Student: The target is a MarR family DNA-binding transcriptional regulator from Actinomycetota.

Target sequence: MEETQEDRGTRWLDDQEQENWHAFAYLLSQLPAALEAQMQRDAGFGHFEYLVLSALSGAPGGTLRMSEVAHYTGSTLSRLSNLVSRLEKRGWVTRRPDPDDGRYTLASLTGDGRRATAAAAPAHVAEVRRLVLDPLTRAQQRQLGAAAQRILTALQAPCPPAVTHRAAPPCPPPSAERGADPA

Starting binder: MEELRRRMKRRARRSARNRRQEEIADKLVDEWLEENAEATEEELLGMAMFFYMLIEPAIKRYERRHRR

Folding the sequences together gives this model.
Amino acid sequence: MEETQEDRGTRWLDDQEQENWHAFAYLLSQLPAALEAQMQRDAGFGHFEYLVLSALSGAPGGTLRMSEVAHYTGSTLSRLSNLVSRLEKRGWVTRRPDPDDGRYTLASLTGDGRRATAAAAPAHVAEVRRLVLDPLTRAQQRQLGAAAQRILTALQAPCPPAVTHRAAPPCPPPSAERGADPA
Amino acid sequence: MEELRRRMKRRARRSARNRRQEEIADKLVDEWLEENAEATEEELLGMAMFFYMLIEPAIKRYERRHRR
Repeated sequence: MEETQEDRGTRWLDDQEQENWHAFAYLLSQLPAALEAQMQRDAGFGHFEYLVLSALSGAPGGTLRMSEVAHYTGSTLSRLSNLVSRLEKRGWVTRRPDPDDGRYTLASLTGDGRRATAAAAPAHVAEVRRLVLDPLTRAQQRQLGAAAQRILTALQAPCPPAVTHRAAPPCPPPSAERGADPA
Repeated sequence: MEELRRRMKRRARRSARNRRQEEIADKLVDEWLEENAEATEEELLGMAMFFYMLIEPAIKRYERRHRR
């Protein structure tokens, strides 16, 4: 109908776009809850804890500035600091001023933290495979990955290197060079 | 373990823009595997996502520290 297509300054979603967005939005609410439940059940700590430990384990020397961890895990510095305090009490993370620039705080993974991270990984990967990968064809998995990378670029969020070379612009640099971290 | 090391180096090199950065990526893979020497291959495969996400900034940081 011409009235339903009338432009009022907002480009509304068509029926298919609305169906797709609703499914994706519902997935965004449901999948994190499922992964949190899996982490608590299998590892005894939550999914955000696992993301932070994993980020540190991926870094040279198990060490990142707190602002870098916040960037790569999609968290605020204050939320991250509260979590890292708990990880310090478990003996899995330590913090110290950055010796190259004391305005920044470094978080480092301990040997116990590295072992806890490694031990949690197989069960977590198994759940990701069960919930996300196994329901999809290989073509759908590739399309999901490509779509996610394009959306992350629009968000200016960190992204992993593509399996295929060079279709998209580079990921934005992390904001690790910004001012003092919360300690 | 040797096959995992080769596979990780191939993927890490995708973040390198020239031969010097490829050599740095290889070194960072080797160092990461040494830091996680107690982990099984299955555990390493599960942990690797953030290693690959962080490899490009790690290469650039390495270059700054060793620029001369």

Tutor: All structures and binding effects here are computed predictions, presumably reasonable guesses, and none is measured.

Student: The first trial is A39F/F50G/L54V. Binder Ala39 grazes target Ala118, Phe50 rests on the target's Leu51, Ser54 and Ala55, and Leu54 meets its Gly58, Ala59 and Tyr72. Upgrade or downgrade?

Tutor: A predicted upgrade, and the new running best. Phe39 lies against target Arg114, Arg115 and Ala118. Gly50 makes little contact, the binder shifts, and its Val54 and Met53 reach target Ala55. Removing bulk may let the helix settle closer, but no edit can take sole credit.

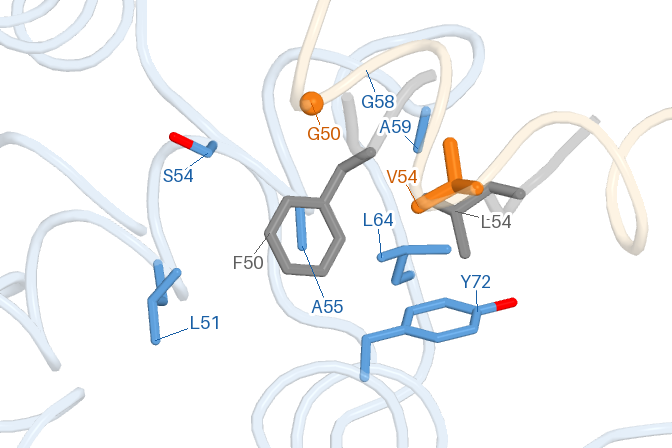
L54V and F50G near target Ser54, Ala55, Gly58 and Tyr72, with old side chains gray, new ones orange and target residues blue. These views use one predicted model apiece and draw its polar contacts as dashes; some don't hold up in repeat predictions, and the text doesn't count them.

Student: F39W/M49F changes that new phenylalanine and a methionine without lasting contact. Is this variant expected to bind less well than the running best?

Tutor: Yes, far weaker binding is predicted. Phe49 reaches target Leu51 and Ser54, but the binder moves, Trp39 keeps only target Arg114, and salt bridges to Arg114 and Arg115 disappear. Either larger ring could be disturbing the fit.

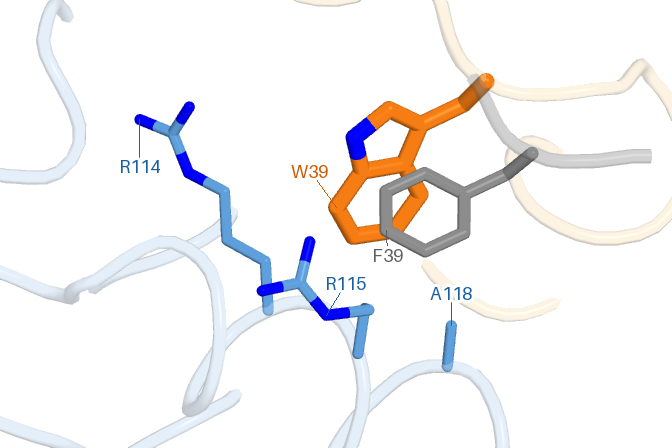
F39W beside target Arg114, Arg115 and Ala118.

Student: Binder Glu38 pairs with target Arg115, Val54 touches target Ala55, Gly58, Ala59 and Tyr72, and Arg64 has no steady partner. Would ordering E38D/V54I/R64Q give me a better binder?

Tutor: No, a worse one is predicted. Asp38 loses the salt bridge, probably for lack of reach, and Ile54 loses target Ala55. Either could contribute.

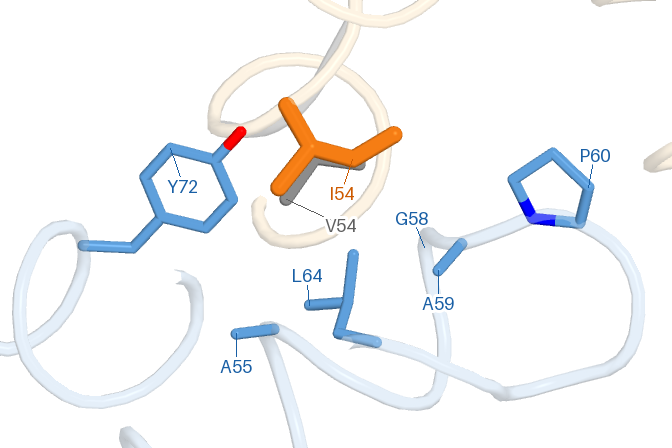
V54I among target Ala55, Gly58, Ala59 and Tyr72.

Student: Binder Glu43 sits against target Ala118. Is E43T an upgrade or a downgrade?

Tutor: A large predicted downgrade. Thr43 still touches Ala118, while binder Glu35 loses its salt bridge to target Arg114. These contacts hardly explain so large a drop.

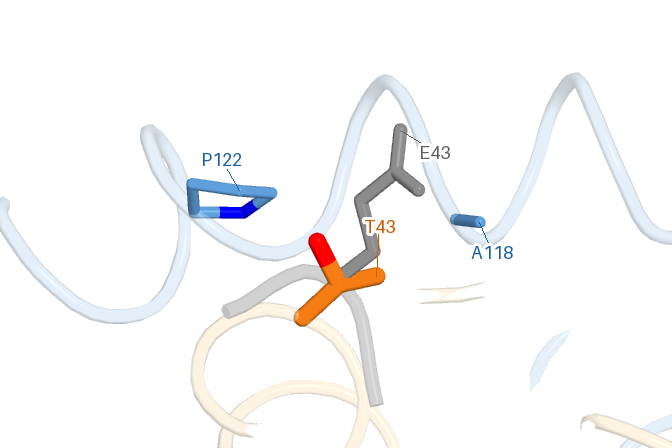
E43T near target Ala118 and Pro122.

Student: Binder Glu35 bonds to target Gly61's backbone and pairs with Arg114. E35D/F39W/R64E changes it, the ring on target Arg114, Arg115 and Ala118, and the binder's unengaged Arg64. Is weaker binding predicted?

Tutor: Yes, much weaker binding is expected. Trp39 keeps the ring's partners, but Asp35 only brushes Gly61, and binder Glu38 loses target Arg115. The shorter acid probably reaches poorly, though its effect isn't isolated.

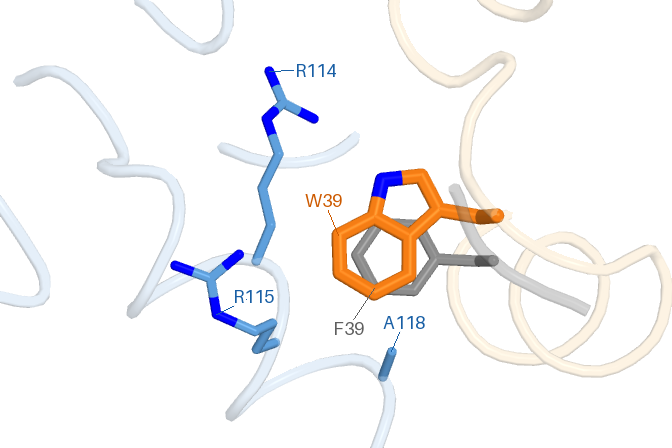
F39W with target Arg114, Arg115 and Ala118.

Student: Binder Glu31 has no regular contact, and Glu43 touches target Ala118. Would ordering E31D/E43I get me something better?

Tutor: No, an equivalent binder is predicted, so the running best stays. Ile43 touches target Ala118 and Pro122, perhaps making up for the glutamate. Binder Glu35 again loses target Arg114, so that loss alone seems insufficient to explain the threonine result.

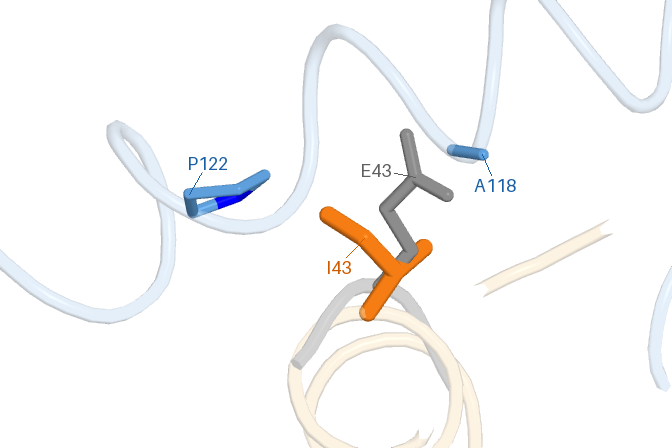
E43I beside target Ala118 and Pro122.

Student: N36F/E43D replaces binder Asn36, which hydrogen-bonds to target Arg114, and the same glutamate on Ala118. Upgrade or downgrade?

Tutor: A large downgrade, as modelled. Phe36 contacts target Ser57 and Arg114 without the hydrogen bond, Asp43 keeps Ala118, and binder Glu38 loses its salt bridge. The added packing may not repay the lost polar contacts.

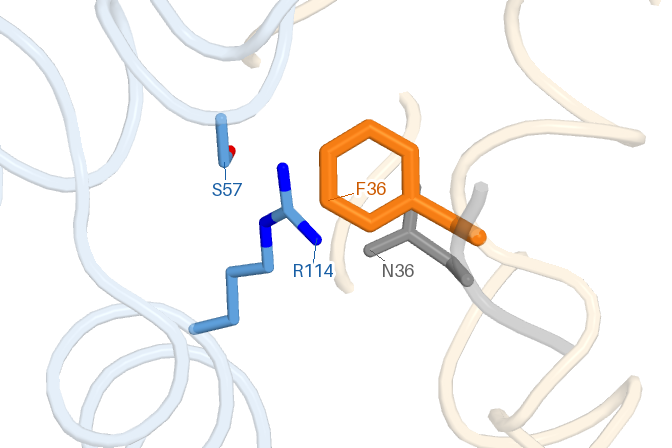
N36F near target Ser57 and Arg114.

Student: Binder Gly46 skims target Tyr50, Ala121 and Val125. E43K/G46H/V54F changes it, the glutamate on target Ala118, and the valine on target Ala55, Gly58, Ala59 and Tyr72. Would weaker binding be expected?

Tutor: Yes, far weaker binding is predicted. The binder cannot be placed reliably, so there are no contacts to interpret. Crowding by the rings and the charge reversal are both plausible causes.

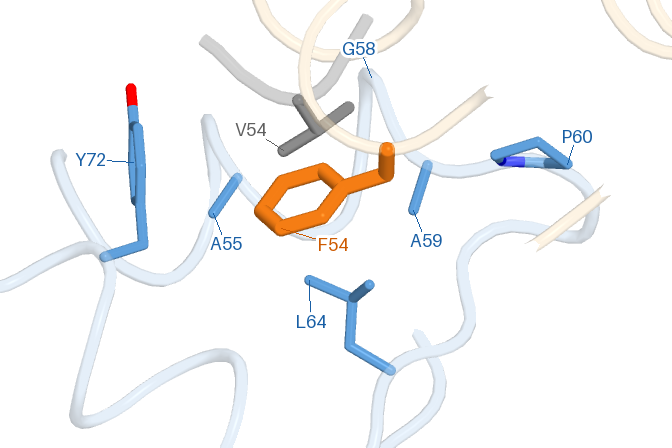
V54F with target Ala55, Gly58, Ala59 and Tyr72.

Student: Binder Leu45 makes no consistent target contact. Would ordering L45A give me a better binder?

Tutor: Yes, a better one is predicted, and it becomes the running best. Ala45 has no steady partner either, but binder Glu42 regains a contact with target Pro122 lost in the first trial. The benefit is presumably indirect, perhaps through how the helix sits.

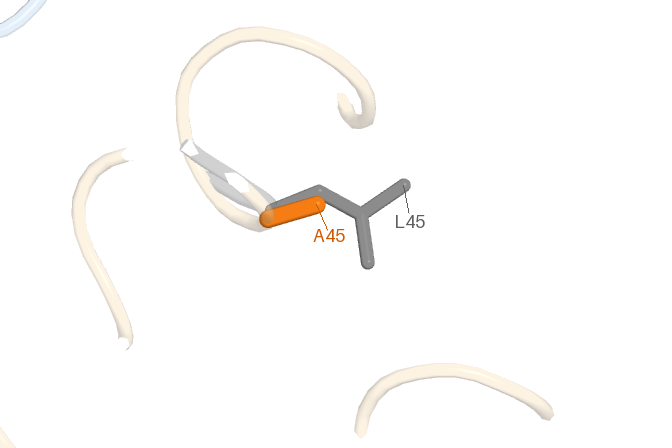
L45A, with no target residue close enough to draw.

Student: Binder Gly50 now hydrogen-bonds through its backbone to target Ser54. Is G50S an upgrade or a downgrade?

Tutor: A large computed downgrade. Ser50 forms hydrogen bonds with Ser54, but the binder shifts. Its Glu42 leaves target Pro122, its Glu43 and Met47 leave target Ala118, and its Arg64 approaches the like-charged target Arg65. Even a small side chain here seems to lever the helix out of place.

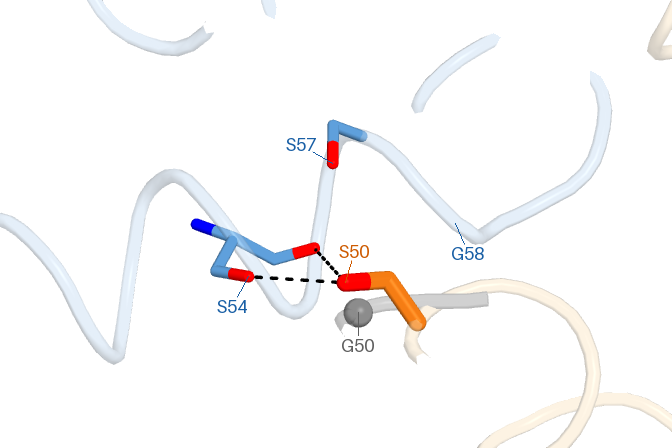
G50S beside target Ser54, Ser57 and Gly58.

Student: E43V replaces the glutamate on target Ala118. Is it predicted to bind less well than the running best?

Tutor: Yes, much weaker binding is expected. Val43 keeps Ala118, binder Ala58 gains target Pro60, and binder Glu42 loses target Pro122. The cause is unclear: isoleucine is also uncharged and branched near the backbone, yet appears tolerated.

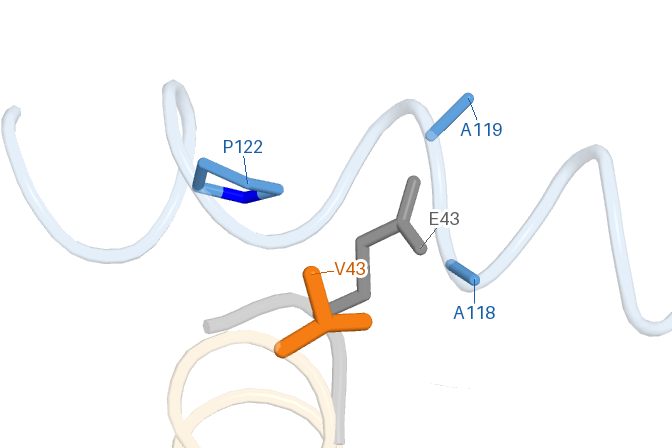
E43V near target Ala118, Ala119 and Pro122.

Student: Binder Glu35 bonds to target Gly61, Phe39 covers target Arg114, Arg115 and Ala118, and Arg61 pairs with target Glu68. Would ordering E35A/F39L/R61E improve my binder?

Tutor: No, a far worse binder is predicted. Ala35 and Glu61 lose their partners, Leu39 makes only glancing contact, and binder Glu38 switches from target Arg115 to Arg114. Several likely anchors go together, so the blame can't be divided.

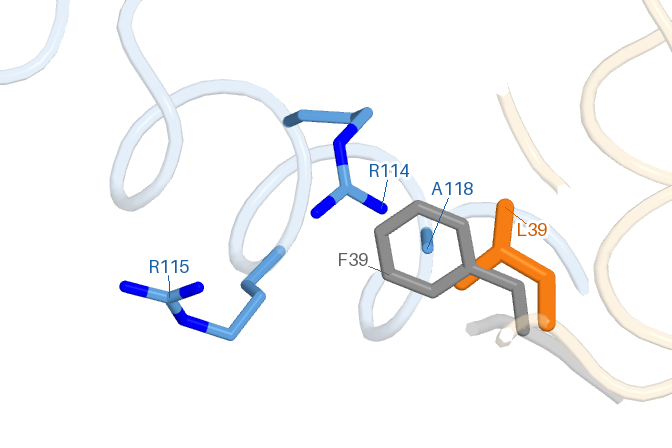
F39L beside target Arg114, Arg115 and Ala118.

Student: Binder Gly46 only skims target Tyr50, Ala121 and Val125. Is G46A an upgrade or a downgrade?

Tutor: A predicted upgrade, carried forward as the running best. Ala46 nestles against target Ala121, Pro122 and Val125. Its methyl probably fills a small hydrophobic gap, and alanine also favors a helix more than glycine does.

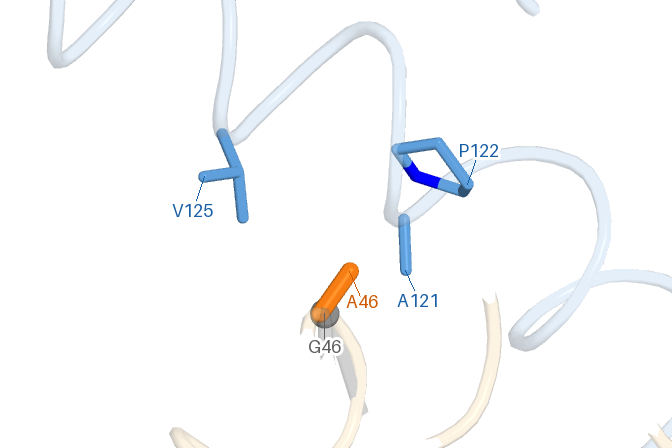
G46A among target Ala121, Pro122 and Val125.

Student: Binder Pro57 leans on target Tyr72, while Arg67 has no stable contact. Would weaker binding be expected from P57G/R67P?

Tutor: No, better binding is predicted, and both edits join the running best. Gly57 scarcely reaches Tyr72 and Pro67 has no steady partner, so contacts don't explain the gain. Removing a proline may relieve strain in the helix, but neither edit is tested alone.

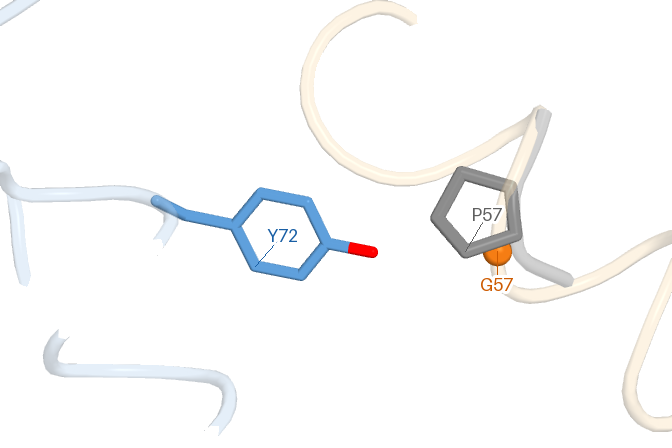
P57G beside target Tyr72.

Student: Binder Glu31 still lacks a steady target contact. Would ordering E31D alone give me a better binder?

Tutor: No, an equivalent one is predicted, and the edit isn't kept. Asp31 is similarly unengaged and carries the same charge, which probably explains the indifference.

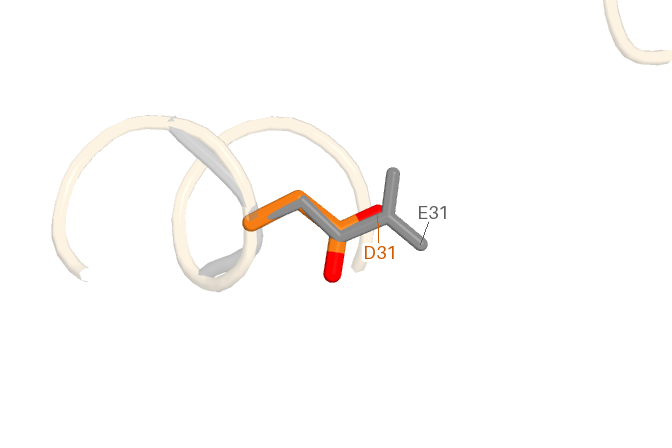
E31D, with no target residue near enough to show.

Student: Which design is best overall?

Tutor: The one carrying A39F/L45A/G46A/F50G/L54V/P57G/R67P. It is predicted to bind far better than the start, with a confidently modelled interface.

Its sequence: MEELRRRMKRRARRSARNRRQEEIADKLVDEWLEENAEFTEEELAAMAMGFYMVIEGAIKRYERRHPR

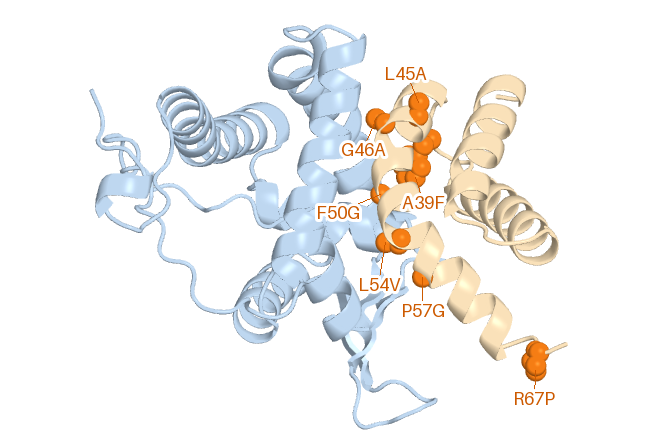
The final complex, with the target pale blue, the binder pale orange and side chains that differ from the start as orange spheres.

Student: What does this target want from a binder?

Tutor: The predictions favor a closely fitting helix with small side chains: binder Ala46 against target Ala121, Pro122 and Val125, Gly50 beside target Ser54, and Val54 against target Ala55, Gly58, Ala59 and Tyr72. Single edits support the choices at 46 and 50, and also alanine at 45, off the interface. Glycine at 57 is favored together with proline at 67.

In the binder's preceding loop, they favor Phe39 across target Arg114, Arg115 and Ala118. Polar contacts flank the packing: the binder's Glu35, Asn36, Glu38 and Arg61 meet the target's Gly61 backbone, Arg114, Arg115 and Glu68, respectively. The evidence for all of these comes from combined edits.

On the binder, the predictions argue against serine at 50 and against threonine or valine in place of Glu43. More tentatively, they disfavor tryptophan or leucine at 39, bulky residues at 46 and 54, shorter acids at 35, 38 and 43, and reversing the charge at 61.